# Mutations in a minibinder designed against acylphosphatase

The target is acylphosphatase from Cyanophyceae.

Target sequence: MEQIRAVVHGVVQGVGFRYHTRHTAQQLGVKGFVRNQPDGTVEIVAVGTSDQLNSLLDWANQGPVSAQVTKVEVDPHTGSAHFDDFTIER

Starting binder sequence: MSLRERFEREIREDPRDFLEHLLLAIEDYPLIASFIAAGRRAGAPDPDTRRKLANSRIGAEYAFERIDVMLQVLERALQ

All structures and binding effects described here are computed predictions, not experimental measurements.

## 1. Glu20→Asp

Glu20, in the binder's second helix, forms a salt bridge with target Arg90. With Asp in its place, predicted binding is much weaker than for the starting design, which remains the current lead. The variant has no reliable bound model. Asp keeps the negative charge but is one methylene shorter, so the position may need reach as well as charge.

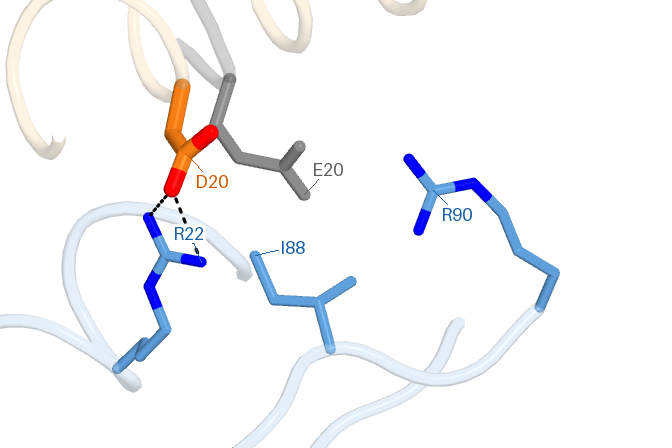
Glu20→Asp near target Arg22, Ile88 and Arg90, with the old side chain in gray, the new one in orange and target residues in blue. Throughout, dashed lines are the polar contacts of just the one model drawn; the discussion ignores those that don't recur across predictions.

## 2. Leu31→Phe

Further along helix 2, binder Leu31 rests against target Gln13. Phe is predicted to weaken binding sharply and is not kept. No convincing complex emerges. A rigid, wholly nonpolar ring may suit this polar neighborhood poorly in the starting pose, but there are no contacts to confirm it.

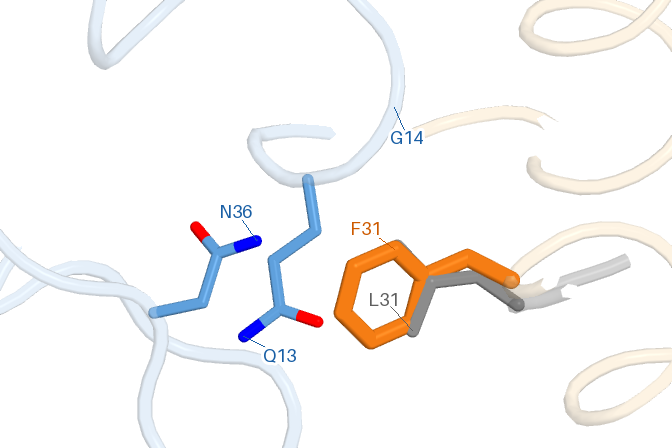
Leu31→Phe with target Gln13, Gly14 and Asn36.

## 3. Leu23→Arg

Binder Leu23, also in helix 2, has no persistent contact with the target. Predicted binding is much stronger with Arg, and this variant becomes the current lead.

Arg23 makes no lasting contact either, but the binder settles into a different pose. Its Arg6 now meets target Val65, its Ile32 meets target Gln13, and its Leu24 backbone hydrogen-bonds to target Arg18. In exchange, binder Arg51 leaves target Gly10 and Asp39, and binder Asn55 loses its hydrogen bond to the target's Gln13 backbone. The benefit appears indirect, and the contacts do not reveal why Arg prompts the shift.

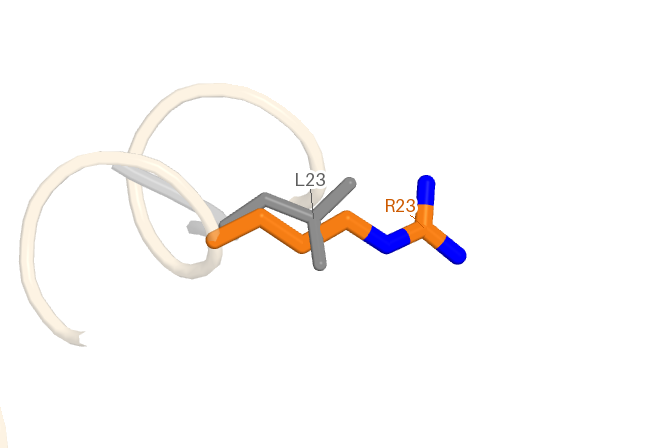
Leu23→Arg, with no target residue close enough to be drawn.

## 4. Ala25→Asp

Ala25 of binder helix 2 does not steadily engage the target. The Asp variant is inferior by the score and is set aside. Asp25 only grazes target Gly16, while binder Phe35 and Tyr62 pick up contacts with target Gly40 and Ser66, respectively. A carboxylate at the interface without a partner probably costs more in lost hydration than these contacts repay.

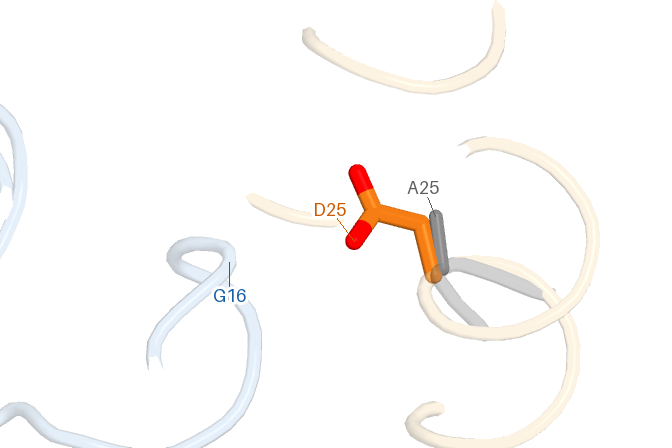
Ala25→Asp beside target Gly16.

## 5. Val69→Ile

Val69, in the binder's third helix, has no regular partner on the target. Ile leaves predicted binding essentially unchanged, so Val stays. The new residue also lacks a partner, and one extra carbon in a similar branched side chain seems to matter little here.

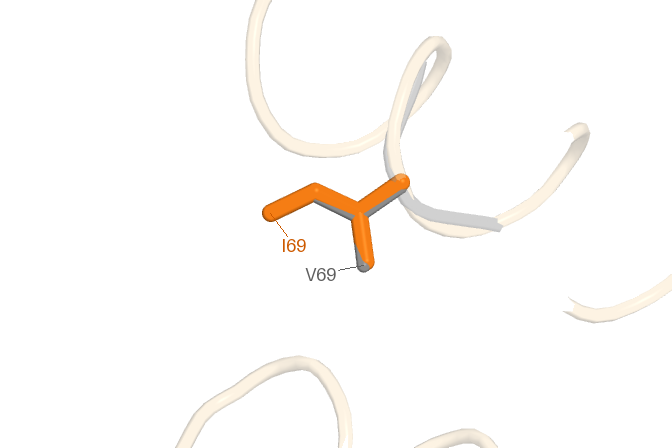
Val69→Ile, with no target residue within drawing range.

## 6. Leu31→Tyr

In the current lead, binder Leu31 lies against target Asn36. The Tyr variant is about level by the score, and Leu is retained.

Tyr31 spreads across target Gln13, Asn36, Gln37 and Pro38 and hydrogen-bonds to the backbone of Asn36 and Gln37. Binder Phe35 also reaches target Gly40. The new hydrogen bonds may merely replace those made with water. An aromatic ring can evidently fit here, and the contrast with Phe could reflect either the hydroxyl or the pose that came with Arg23.

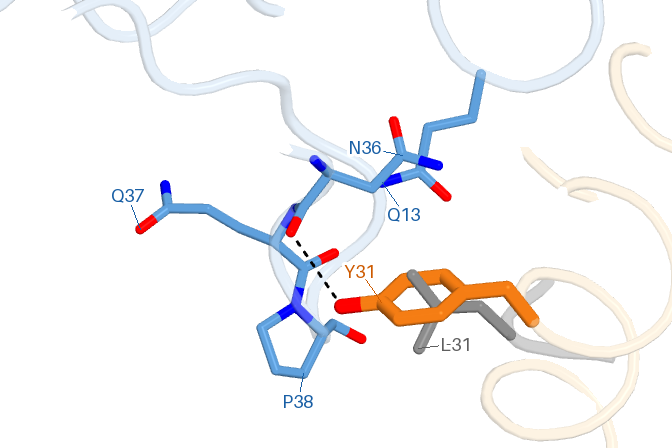
Leu31→Tyr with target Gln13, Asn36, Gln37 and Pro38.

## 7. Ile58→Trp

Binder Ile58, in helix 3, makes a hydrophobic contact with target Val11. Predicted binding is far weaker with Trp, and the mutation is dropped. The variant cannot be placed on the target with confidence. The likely difficulty is size, since a broad indole needs much more room than Ile.

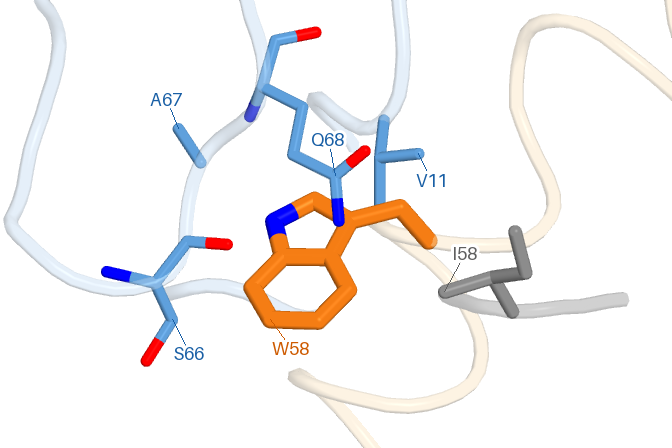
Ile58→Trp laid onto the earlier design's pose, with target Val11, Ser66, Ala67 and Gln68.

## 8. Lys52→Tyr

Lys52 of binder helix 3 lies alongside target Asp39 and forms a salt bridge with it. Tyr is predicted to weaken binding greatly, so Lys remains. No dependable pose is found. Losing the positive charge opposite Asp39 is a plausible cause, although the ring's bulk could contribute.

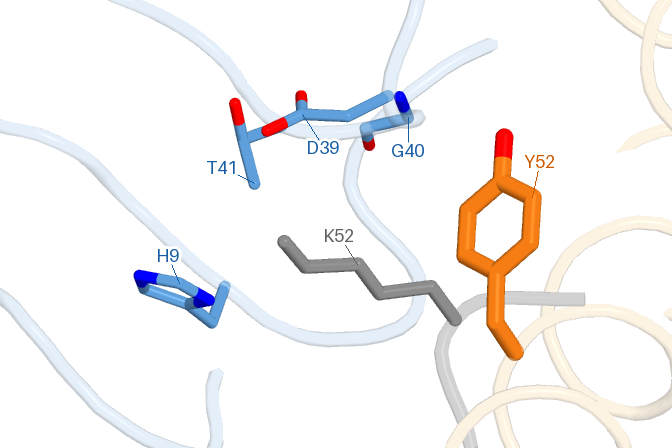
Lys52→Tyr with target His9, Asp39, Gly40 and Thr41.

## 9. Ala63→Glu

Binder Ala63, in helix 3, sits against target Gly14, and their backbones share a hydrogen bond. The Glu variant is far inferior by the score and is discarded. Its bound arrangement is uncertain. Such a close backbone approach probably leaves little space for a long side chain, and little water for a charged one.

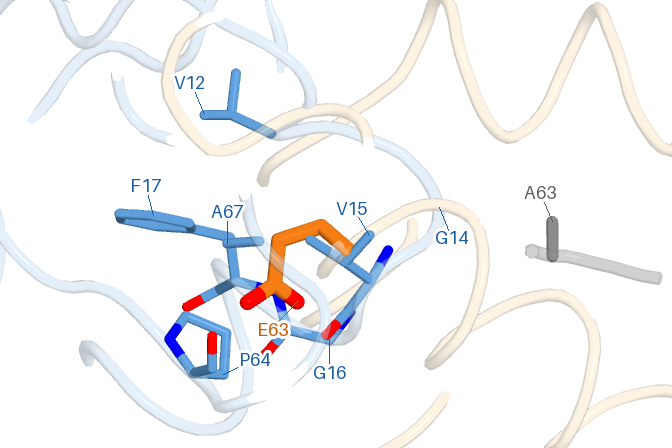
Ala63→Glu laid onto the earlier design's pose, with target Val12, Gly14, Val15, Gly16 and Phe17 among the residues shown.

## 10. Asn55→Tyr

Asn55 of binder helix 3 contacts target Gly10 and Val11. Predicted binding is about the same with Tyr, and the current lead stands. Tyr55 keeps both contacts and extends to target Thr70. Elsewhere, binder Phe35 gains target Gly40 while binder Arg6 loses target Val65. The site seems open enough for a ring, with gains and losses perhaps cancelling.

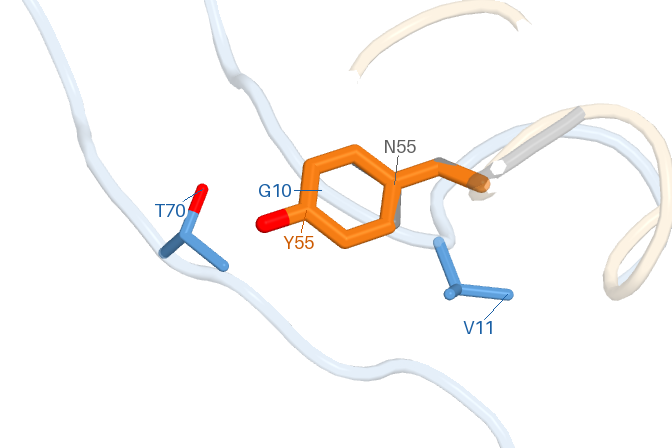
Asn55→Tyr with target Gly10, Val11 and Thr70.

## 11. Phe35→Ser

Binder Phe35, in helix 2, covers Pro38 and Asp39 in a target loop. With Ser, predicted binding is weaker, so Phe is kept. Ser35 hydrogen-bonds to the target's Pro38 backbone, but the ring's packing is gone. Binder Glu10 also stops packing against target Tyr19, as does binder Lys52 against target Asp39. A small polar group is apparently a poor substitute for a broad nonpolar face.

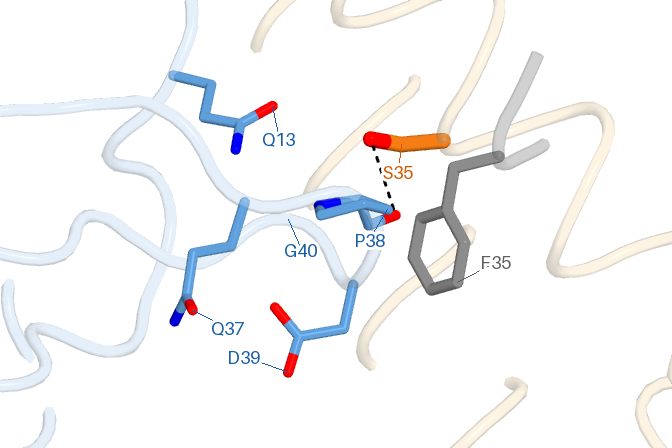
Phe35→Ser with target Gln13, Gln37, Pro38, Asp39 and Gly40.

## 12. Lys52→Leu

This mutation again replaces the binder lysine that pairs with target Asp39. Leu is predicted to weaken binding severely and is not adopted. It scarcely reaches Asp39, the salt bridge is absent, and binder Leu31 parts from target Asn36. Leu and Tyr differ in shape but both lack the charge, which points to the ion pair as the important feature.

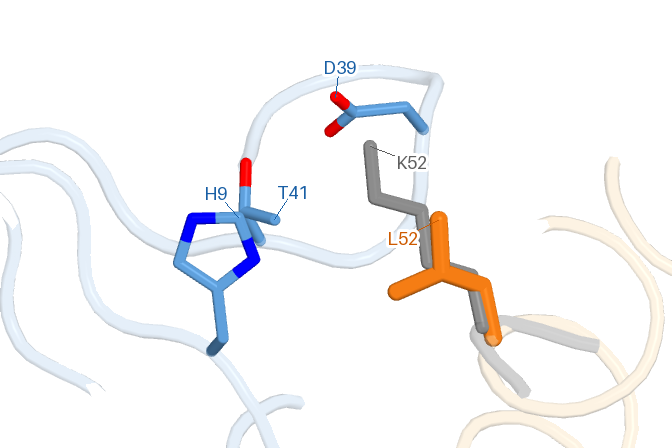
Lys52→Leu with target His9, Asp39 and Thr41.

## 13. Tyr62→Ile

Binder Tyr62, in helix 3, lies against target Val11 and Val15. Ile is predicted to strengthen binding, and the variant, which also carries Arg23, becomes the current lead. Ile62 touches only Val15, so the gain does not come from wider contact. A compact aliphatic side chain may fit against this valine more comfortably than a large ring with a polar tip.

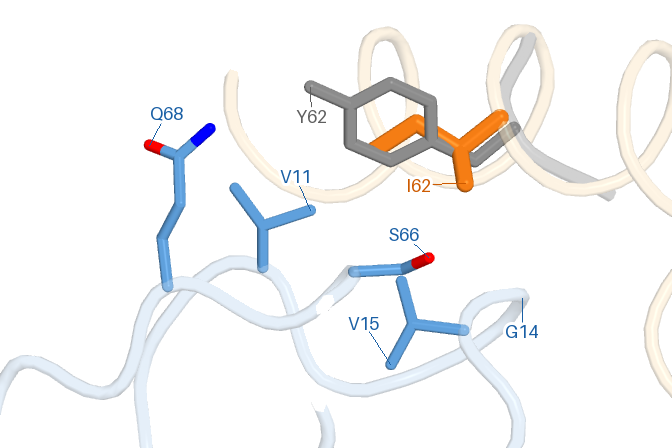
Tyr62→Ile with target Val11, Gly14, Val15, Ser66 and Gln68.

## 14. Ala60→Gly

Ala60 lies within binder helix 3 and has no sustained target contact. Predicted binding is much weaker with Gly, and Ala is retained.

Gly60 has no such contact either, yet the interface rearranges. Binder Tyr29 takes over the packing and backbone hydrogen bond that binder Asp28 had with target Gly14. Binder Ile58 gains target Gly40, and the binder's Leu24 backbone loses its bond to target Arg18. Glycine is a poor helix former, so it may loosen the scaffold that aligns these groups.

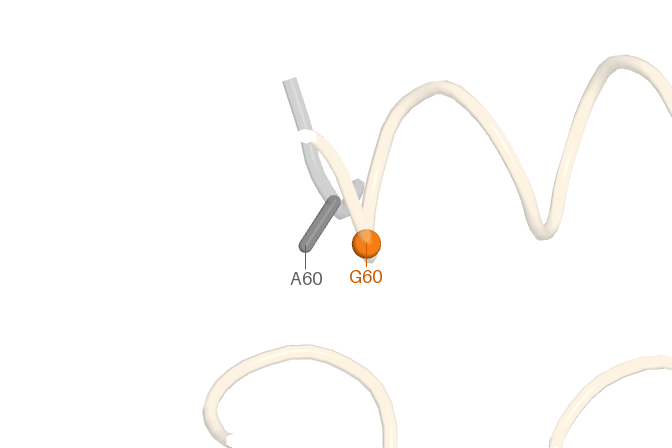
Ala60→Gly, with no target residue near enough to appear.

## 15. Pro45→Leu

Binder Pro45, in the loop between helices 2 and 3, makes no consistent target contact. Leu has no appreciable effect on predicted binding and is not carried forward. It too stays off the interface, which suggests that the pose does not depend on proline's rigidity here.

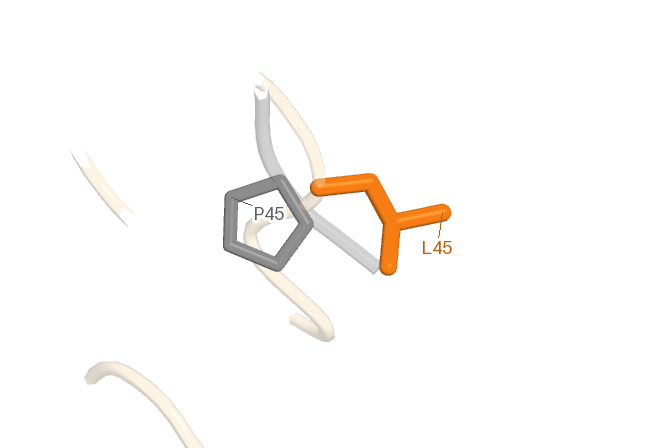
Pro45→Leu, with no target residue in drawing range.

## 16. Glu75→Lys

Glu75, late in binder helix 3, lacks a steady target partner. Reversing its charge gives a variant comparable by the score, and Glu stays. Lys75 finds no partner either, so the charge is probably too remote to matter.

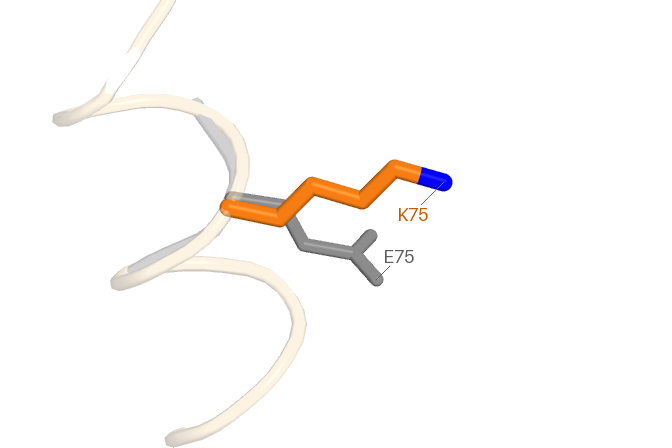
Glu75→Lys, with no target residue close enough to show.

## 17. Ile32→Leu

Binder Ile32, in helix 2, leans on target Gln13. Predicted binding hardly changes with Leu, and the current lead is unaltered. Leu32 preserves the contact, suggesting that a nonpolar group of this size serves with either branching pattern.

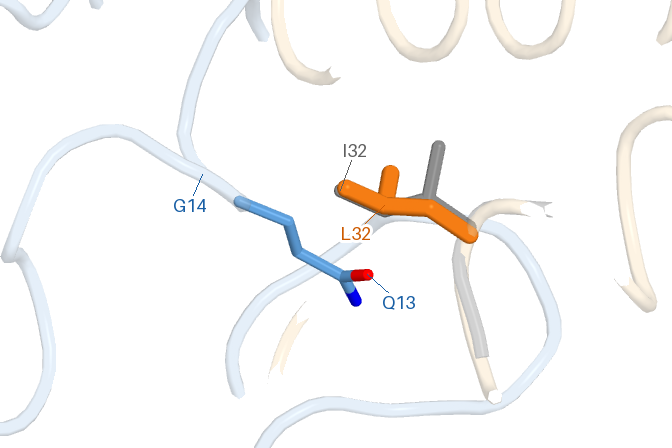
Ile32→Leu with target Gln13 and Gly14.

## 18. Phe35→Pro

In the current lead, binder Phe35 rests on target Asp39 and Gly40. The Pro variant is greatly inferior by the score and is not retained.

Pro35 only brushes target Pro38, and the losses extend along helix 2. Binder Leu24, Glu27 and Asp28 lose their polar links to target Arg18, Arg90 and Gly14, respectively. Like Ser, Pro removes the aromatic face. It also lacks a backbone NH and may distort the helix, which could explain the larger penalty.

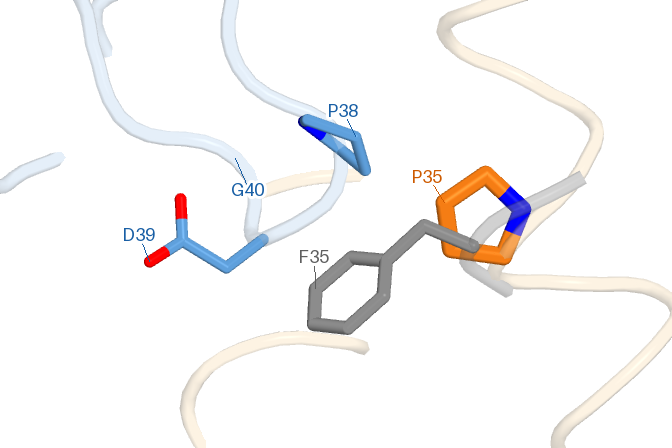
Phe35→Pro with target Pro38, Asp39 and Gly40.

## 19. Leu24→Gln

Binder Leu24, in helix 2, packs against target Tyr19 and Ile88 while its backbone hydrogen-bonds to target Arg18. Gln is predicted to weaken binding drastically, so Leu stays. No trustworthy complex results. Gln could in principle make the same backbone bond, so the likelier problem is a polar amide on a hydrophobic patch.

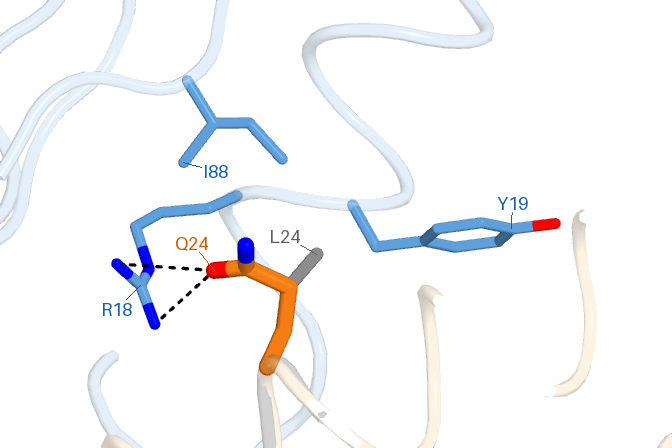
Leu24→Gln with target Arg18, Tyr19 and Ile88.

## What the target asks of a binder

The best design overall carries Leu23→Arg + Tyr62→Ile. Its interface is modelled with confidence, and its predicted binding is much stronger than that of the starting design.

Final binder sequence: MSLRERFEREIREDPRDFLEHLRLAIEDYPLIASFIAAGRRAGAPDPDTRRKLANSRIGAEIAFERIDVMLQVLERALQ

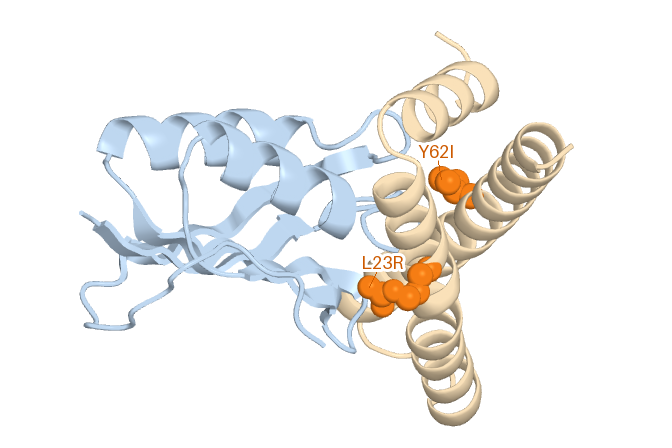
The whole final complex, with the target in pale blue, the binder in pale orange and the side chains that differ from the start as orange spheres.

The predictions favor a binder whose second and third helices offer nonpolar side chains of well-matched size. Binder Leu24 covers target Tyr19 and Ile88, and Phe35 lays a broad ring on the target loop at Asp39 and Gly40. Compact binder Ile58 and Ile62 meet target Val11 and Val15, while small Ala63 allows a close backbone approach to target Gly14.

They also favor complementary charges with enough reach. Binder Lys52 pairs with target Asp39, and binder Glu20, preferred over Asp, pairs with target Arg22 in the final model. Binder Asp17, Glu27 and Asp28 add salt bridges to the target's Arg22, Arg18 and Arg90, though none of these acidic residues was varied. Without steady target contacts of their own, binder Arg23 and Ala60 appear to support the pose indirectly.

The binder tolerates Tyr at 31 or 55, Leu at 32 and the substitutions tried at 45, 69 and 75, all without predicted gain. The predictions argue against Phe at 31 in the starting pose, a bulky ring at 58, acidic residues at 25 or 63, a polar residue at 24, loss of the ring at 35 or the charge at 52, and helix-disrupting Pro at 35 or Gly at 60.